Antibody mutations at the interface with a DNA-binding protein

The target is a DNA-binding protein: MGKLFGYHTLGVLLKSLSDSCFRADEQEKRGEKVTACGMSSDEIEDLCENYLPYALNPMLSTEEVKEKLHVSDATLNRMVARGDIPNGVCKKRGHTRYFKKWDILHFIKSKRKS

The starting antibody Fv has a heavy chain (HC) and a light chain (LC), each numbered sequentially: VH: QVQLVQSGAEVKKPGSSVKVSCKASGGSFSVSLISWVRQAPGQGLEWMGWIFVIADITNYAQKFQGRVIITADESSNTAYMELNSLKSEDTAVYYCAKRVPRREKKGGKSKRISIYIWGQGTMVTVSS VL: DIVLTQTPLSLPVSLGDQASISCRSSQSPEDSYGKTERHWYLQKPGQSPKLLIYKDSNRASGVPDRFSGSGSGTDFTLKISRVEAEDLGVYFCSQDVLFESWTFGAGTKLELK

Structure prediction before any mutation:
């Protein structure tokens, strides 16, 4: 099924950020140099740039997309060809495509406006 | 400053298992992506898999799927790679590598990149 | 799995020569779900690999400007304008797809004729 980050992964990443912020805040209130065993600014930026967006937009398999949209393979292929959603990516050549969850949700929301 | 120190060399018989440790210091261990890469004598580098420690999520290269187990222990800041059903072709140096952010200067300006810091390697010899 | 085809596997040179090493990926960065970065490493005997070029064309800190990299589509290339003795060793291309896989080429041994 590929690598899917669910709400648990998102939760632990957000908790790590929150804990680091609160530890730094406690040190500042005590007049201490901020040296908590949390993440450095570079680590926080790396988390926000590279890890958090991955957890927020997990991959859905072609079968999961078809189920979520209630469409056939042929319909999904036509939707991609028309540009309704960005094409998925294959982990292996000639195998199942994986789509970004946010691209699917964005399409669903765009249909509700019409 | 991130450092990775691996366990010592091992000699194993075919059919047995090996578990190599990788102790990290510096930087966050919990929010880290750690890979294992091996290199047979005179050969190239071969990625085995990674672990994303905080989420306890792993992914293995297809060649090693079913034989490799990568784990981490946050209390000791140590990652482990276990390879089962050893064969002579598993004789190699096994490296751990941790993905870390690093400031680099480019054109006089500071820029953050992500690099891998490598352990010193662990020689595993499989022979009868 | 991604396959990197690295050529040549052996590159004998004289000091001062130009050198060029090519790498071709079975998967374009544009087709990856995760963030894709292509790198070049140099490995000396008994050492772990050292980063030379990151993201196709950016020199890592401390890497001389005689090293340059480029990439387009599935192909990426390392060039050395004038080979020096400290440049000898084994060069590896790699493609790192974040949260998917990290793939290496077979290596190119840069050695004196």
């Amino acid at each position: 099924m590929g690598k899917l980050f669910g709400y648990h992964t998102l939760g632990v990443l957000l908790k790590s950020l929150s804990d680091s912020c609160f530890r730094a805040d406690e040190q500042e209130k005590r007049g201490e140099k901020v040296t908590a065993c949390g993440m450095s600014s570079d680590e926080i930026e790396d988390l926000c740039e590279n890890y958090l967006p991955y957890a927020l937009n997990p991959m859905l398999s072609t079968e999961e997309v078809k189920e979520k949209l209630h469409v056939s393979d042929a319909t999904l292929n036509r939707m991609v060809a028309r540009g309704d959603i960005p094409n998925g990516v294959c982990k292996k050549r000639g195998h199942t495509r994986y789509f970004k969850k946010w691209d699917i949700l964005h399409f669903i929301k765009s249909k509700r406006k019409s | 400053q991130v450092q990775l120190v691996q366990s010592g060399a091992e000699v194993k018989k075919p059919g047995s298992s090996v578990k190599v440790s990788c102790k990290a210091s510096g930087g966050s261990f919990s929010v880290s992506l750690i890979s294992w890469v091996r290199q047979a004598p005179g050969q190239g580098l071969e990625w085995m898999g990674w672990i994303f420690v905080i989420a306890d999520i792993t992914n293995y290269a297809q060649k090693f799927q079913g034989r490799v187990i990568i784990t981490a222990d946050e209390s000791s800041n140590t990652a482990y790679m276990e390879l089962n059903s050893l064969k002579s072709e598993d004789t190699a140096v096994y490296y751990c590598a941790k993905r870390v952010p690093r400031r680099e200067k480019k054109g006089g300006k500071s820029k953050r990149i992500s690099i891998y810091i490598w352990g010193q390697g662990t020689m595993v010899t499989v022979s009868s | 799995d991604i396959v990197l085809t690295q050529t040549p596997l052996s590159l004998p040179v004289s000091l001062g020569d130009q050198a060029s090493i090519s790498c071709r990926s079975s998967q374009s960065p544009e087709d990856s779900y995760g963030k894709t970065e292509r790198h070049w490493y140099l490995q000396k005997p008994g050492q772990s690999p050292k980063l030379l070029i990151y993201k196709d064309s950016n020199r890592a800190s401390g890497v001389p400007d005689r090293f340059s990299g480029s990439g387009s589509g599935t192909d990426f290339t390392l060039k050395i304008s004038r080979v020096e003795a400290e440049d000898l060793g084994v060069y590896f291309c790699s493609q790192d797809v974040l949260f998917e896989s990290w793939t290496f080429g077979a290596g190119t041994k840069l050695e004196l004729k």

All structures and binding outcomes here are computed predictions rather than measurements.

The first candidate combines HC I54->L and HC I57->N, both in CDR-H2. All told, this variant is predicted to bind more weakly than the starting design, which remains the baseline. HC L54 keeps the old contact with target V12 and adds target L13. However, HC I57 lies against target F5, whereas asparagine only grazes target K3 and F5. A polar amide is probably a poor partner for that aromatic ring.

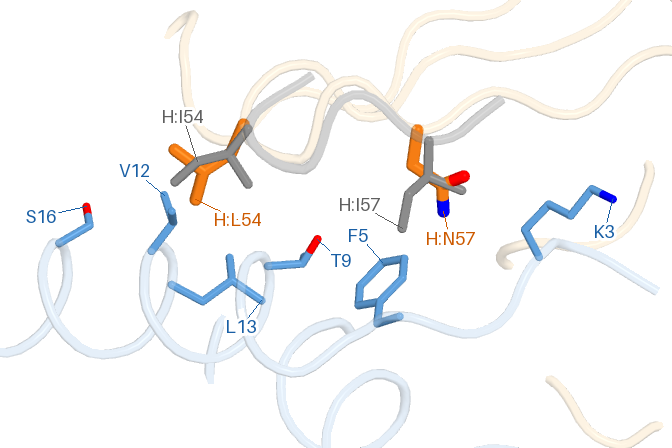
HC I54->L and HC I57->N near target F5, V12 and L13, with old side chains in gray, new ones in orange and target residues in blue. In every panel, a dashed line is a polar contact in that particular model; the discussion ignores those that don't recur across predictions.

Carrying HC G27->L in CDR-H1 and LC F99->L in CDR-L3, the binder has poorer predicted binding than the baseline. HC position 27 hardly meets the target in either form. LC L99 reaches the same target residues as the phenylalanine, F5, Y51 and Y54, but HC V31 and HC R99 lose their packing against target Y51. The smaller leucine may support this aromatic cluster less well.

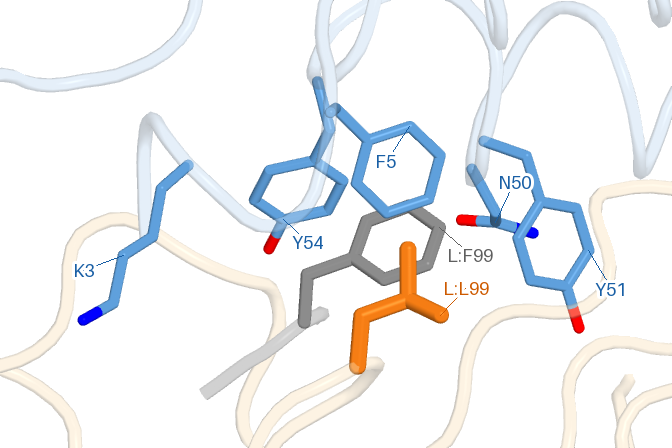
LC F99->L beside target F5, Y51 and Y54.

The binder is altered by HC R112->E in CDR-H3 and LC F99->I. Its modeled grip on the target is thereby loosened. HC R112 forms salt bridges with target E45, D46 and E49. Glutamate gains a hydrogen bond to target N50 but brings negative charge close to target D46 and E49, where repulsion is likely. LC I99 also loses the contact with target F5, so either mutation could contribute.

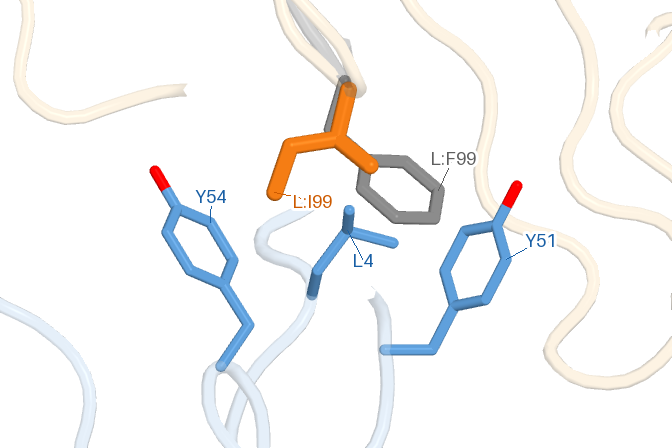
LC F99->I near target L4, Y51 and Y54, with the old binder laid onto the new pose.

Modeling suggests that HC A55->K with HC P101->T greatly loosens binding versus the baseline. Beforehand, HC A55 in CDR-H2 sits against target T9, and HC P101 in CDR-H3 rests on the target helix at D42, E43 and D46. The candidate cannot be placed reliably, so its contacts are unknown. Lysine may be too long for the alanine's space, and removing proline may relax a useful loop shape.

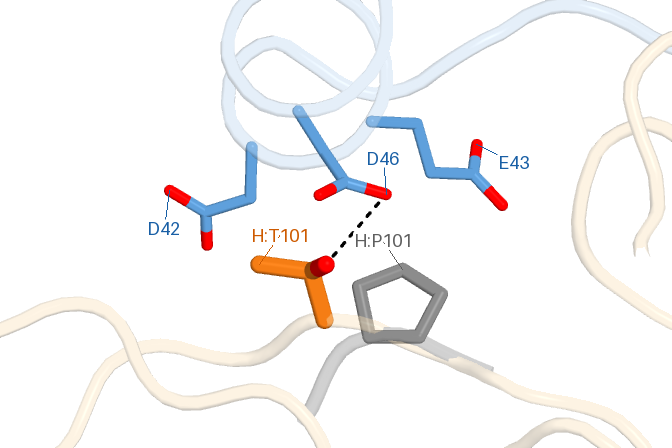
HC P101->T near target D42, E43 and D46.

The paired change of HC R99->Y in CDR-H3 and LC S32->G in CDR-L1 hurts predicted binding severely. In the baseline, HC R99 forms a salt bridge with target D46, and both packs against and hydrogen bonds to target Y51. LC S32 merely brushes target V89. No dependable pose emerges for the variant, but losing the arginine is the likelier cause, since tyrosine cannot replace its charge.

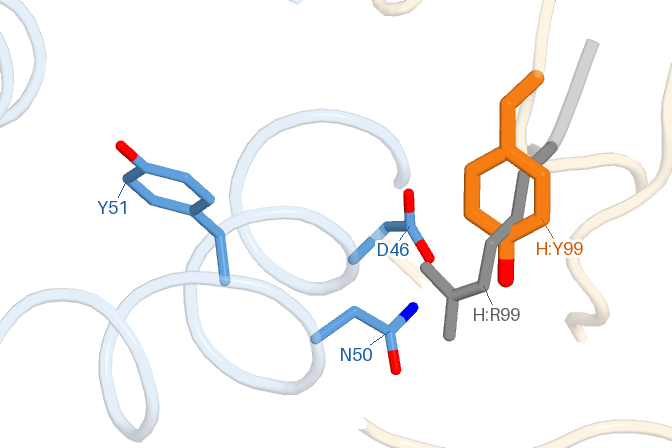
HC R99->Y beside target D46, N50 and Y51.

Basically, HC V31->W in CDR-H1, together with HC A55->S, pushes predicted binding downward. The valine contacts target M39, L47 and Y51, while tryptophan trades target Y51 for L13. Serine keeps only a faint touch on target T9, and HC I57 shifts from target F5 to L4. The bulky indole may disturb the packing around it, and serine may suit its spot less well than nonpolar alanine.

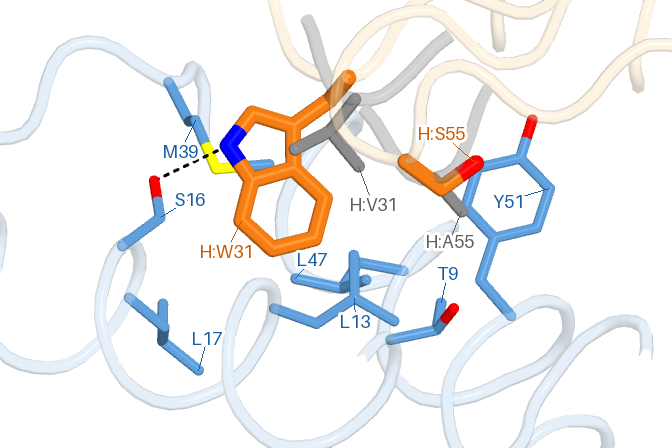
HC V31->W and HC A55->S among target T9, L13, M39, L47 and Y51.

The next candidate pairs HC G27->E with HC R99->H. All told, it is expected to bind far more weakly than the baseline. With no trustworthy complex, only the old contacts offer clues. Histidine is shorter than arginine and mostly neutral, so it probably cannot keep the salt bridge to target D46. HC G27 lies near target E43, where an added acid could also be repelled.

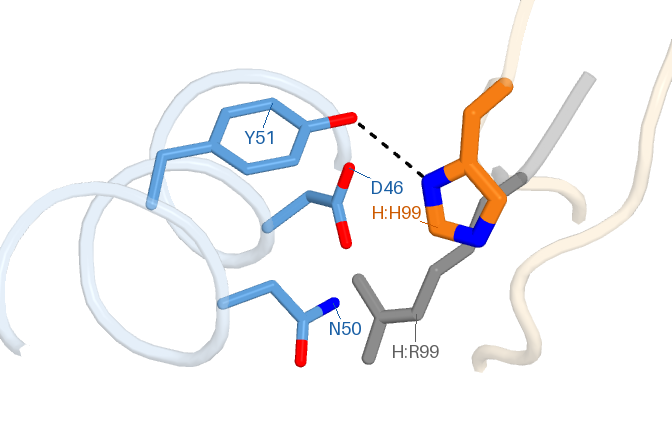
HC R99->H beside target D46, N50 and Y51.

Carrying LC S32->G and LC E100->I, the binder has better predicted binding than the baseline. LC E100, in CDR-L3, has no stable partner on the target, whereas isoleucine packs against Y98 on a target strand. LC G32 only skims target M59 and V89. Elsewhere, HC I57 gains target T9 and LC Y33 loses its packing on target M59. The new hydrophobic contact at LC position 100 plausibly helps, although glycine may contribute too. Both mutations enter the baseline.

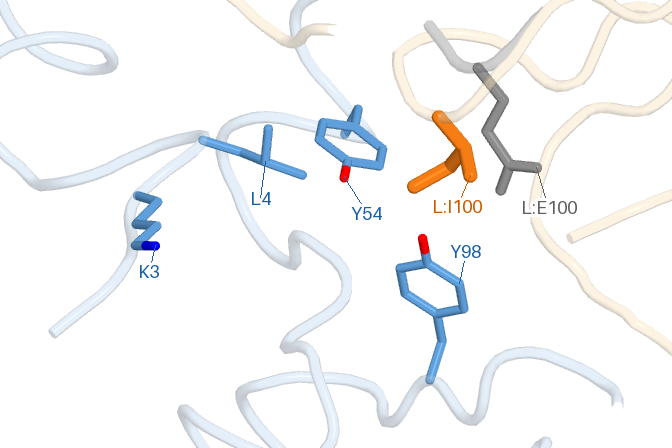
LC E100->I near target L4, Y54 and Y98.

This new baseline is altered by HC V31->L and, in CDR-H2, HC F52->W. Its predicted grip is thereby weakened. Leucine keeps target M39 but exchanges target Y51 for L47. Tryptophan retains target F5, L13 and Y51 and adds target A55. Meanwhile, packing is lost between HC A55 and target T9, HC R99 and target Y51, and LC F99 and target F5. The larger side chains seem to gain contacts at their neighbors' expense, and neither is kept.

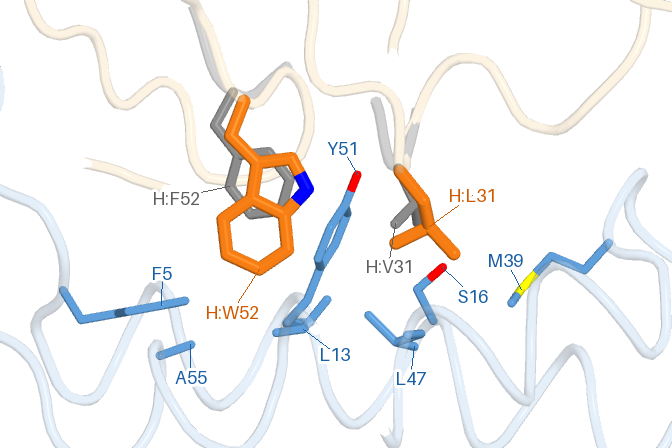
HC F52->W and HC V31->L among target F5, L13, M39, L47 and Y51.

The modeled complex suggests that LC G32->S with LC F99->L loosens binding versus the baseline. The restored serine lacks glycine's light contacts with target M59 and V89. Leucine again reaches target F5, Y51 and Y54, and again HC V31 and HC R99 stop packing against target Y51. The repetition hints that phenylalanine helps organize the surface where both antibody chains meet the target.

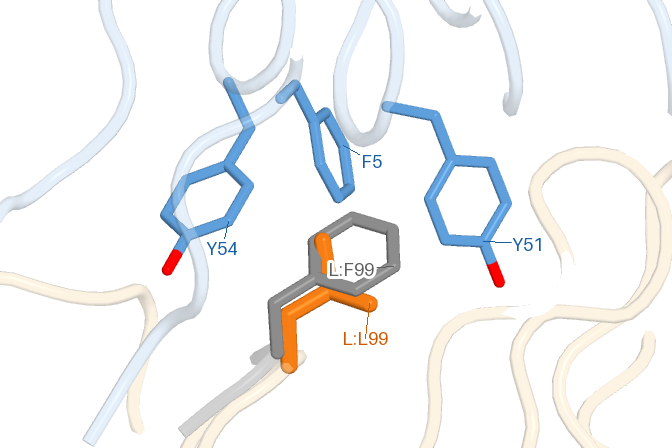
LC F99->L with target F5, Y51 and Y54.

The combined change of HC R103->N in CDR-H3 and LC G32->F helps predicted binding. Asparagine replaces the salt bridges to target D42 and E45 with a hydrogen bond to D42. Phenylalanine packs against target M59 and Y98, a surface well suited to an aromatic ring, where glycine offers little. Nearby, LC Y33 regains target M59, and LC Q27 and LC Y33 form hydrogen bonds to the backbone of target T96 and Y98, respectively. A better seated CDR-L1 may outweigh the losses, which include the hydrogen bond from LC K35 to target N50. The mutations cannot be credited separately, and both join the baseline.

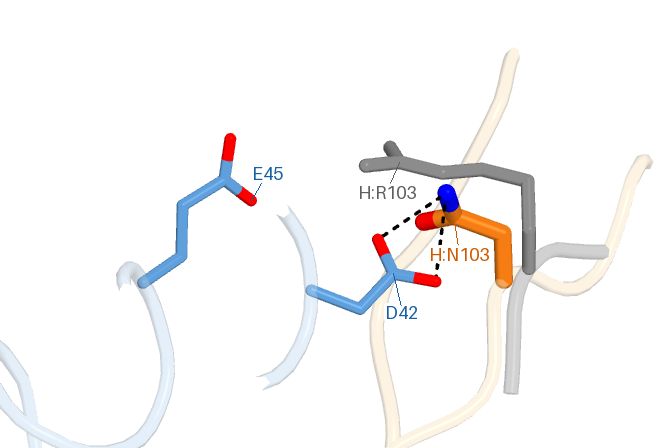
HC R103->N near target D42 and E45.

Basically, HC I54->M plus LC Y33->W pushes computed binding sharply downward. In the baseline, HC I54 touches target V12, while LC Y33 fits among target M59, Y98, F99 and K100 and bonds to the backbone of Y98. The variant's placement is too uncertain to show new contacts. Tryptophan is bulkier and lacks the hydroxyl, so it may not fit that site, though methionine could share the blame.

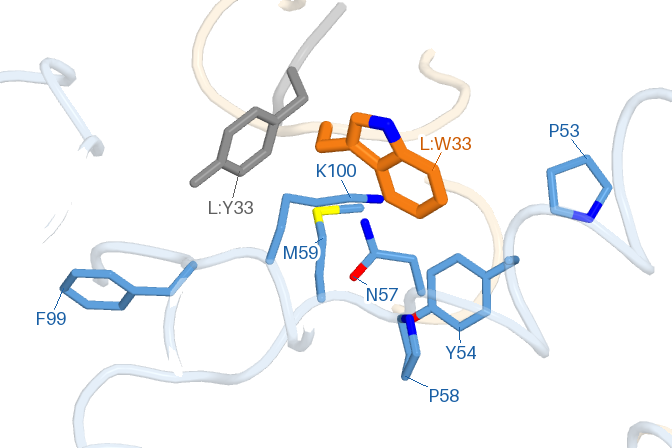
LC Y33->W near target M59, F99 and K100, with the variant laid onto the earlier design's pose.

Another candidate joins LC F32->S to LC F99->L. All told, it is predicted to bind much more weakly than the baseline. Serine gives up the packing on target M59 and Y98 and just grazes target V89. Leucine keeps its aromatic partners, but HC V31 loses target Y51, and HC F52 and HC I57 lose target F5. This drop is larger than in the earlier candidates with LC F99->L, which suggests that the ring of LC F32 matters.

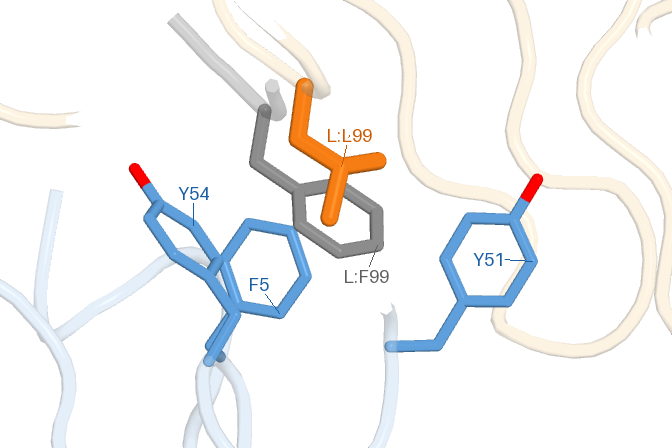
LC F99->L next to target F5, Y51 and Y54.

Carrying HC I57->T and LC F32->S, the binder is greatly impaired in modeled binding relative to the baseline. HC I57 spans target K3, L4, F5 and T9, whereas the smaller, more polar threonine retains only L4. Serine again leaves target M59 and Y98, and the hydrogen bonds from LC Q27 and LC Y33 to the target backbone disappear. Separate hydrophobic patches appear to weaken together.

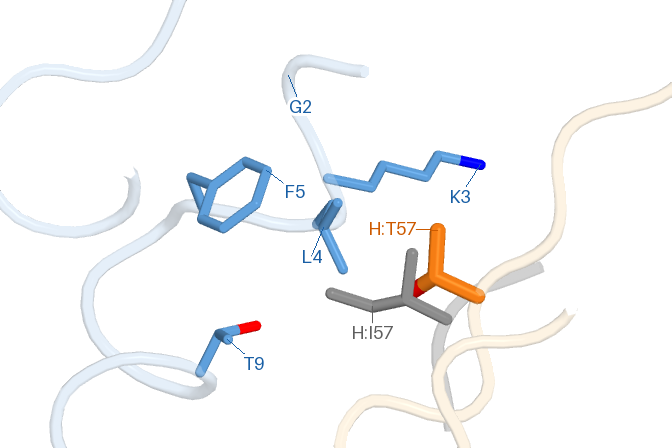
HC I57->T near target K3, L4, F5 and T9.

The binder is altered by HC I57->T and LC I100->E. Its predicted grip is thereby loosened a great deal. Threonine again holds only target L4. Glutamate abandons isoleucine's packing on target M59 and Y98 for a salt bridge with target K91. LC F32 also loses target Y98, and LC Q27 and LC Y33 lose their bonds to the target backbone. The new charge pair apparently cannot offset these combined losses.

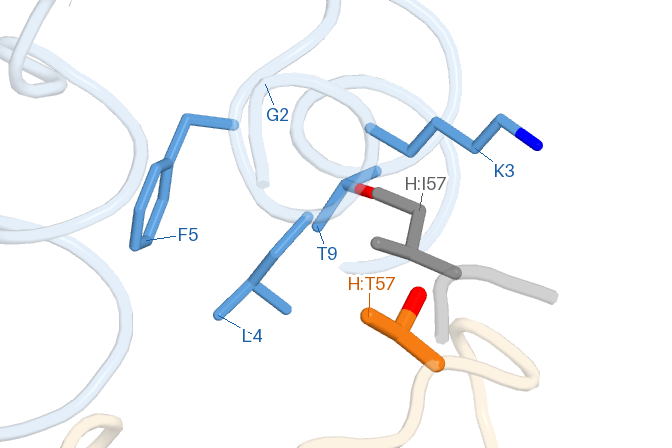
HC I57->T alongside target G2, K3, L4, F5 and T9.

The best design overall carries HC R103->N, LC S32->F (by way of glycine) and LC E100->I. It is predicted to bind better than the starting design, with moderate confidence in the modeled interface.

Its sequence is: VH: QVQLVQSGAEVKKPGSSVKVSCKASGGSFSVSLISWVRQAPGQGLEWMGWIFVIADITNYAQKFQGRVIITADESSNTAYMELNSLKSEDTAVYYCAKRVPRNEKKGGKSKRISIYIWGQGTMVTVSS VL: DIVLTQTPLSLPVSLGDQASISCRSSQSPEDFYGKTERHWYLQKPGQSPKLLIYKDSNRASGVPDRFSGSGSGTDFTLKISRVEAEDLGVYFCSQDVLFISWTFGAGTKLELK

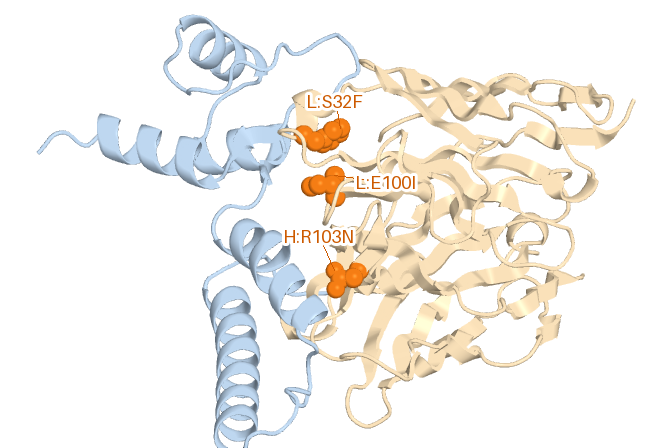
The whole final complex, with the target in pale blue, the binder in pale orange and the side chains that differ from the start as orange spheres.

Because every candidate changes two residues, the preferences at single positions are inferences. Against target M59 and Y98, the predictions favor hydrophobic side chains: an aromatic LC F32, an aliphatic LC I100, and LC Y33, which also bonds to the target backbone. Around target F5, L13, Y51 and Y54, they favor phenylalanine at LC position 99 and HC position 52, flanked by the nonpolar HC V31, I54, A55 and I57. Along the target's acidic helix, from D42 to E49, they favor positive charge at HC R99 and HC R112, with HC P101 retained, while a neutral asparagine is acceptable at HC position 103.

The predictions argue against acids facing that helix, smaller or polar replacements in the hydrophobic patches, and extra bulk at HC V31, HC F52, HC A55 or LC Y33. They favor filling unused hydrophobic surface while leaving the aromatic cluster and the arginines at HC positions 99 and 112 in place.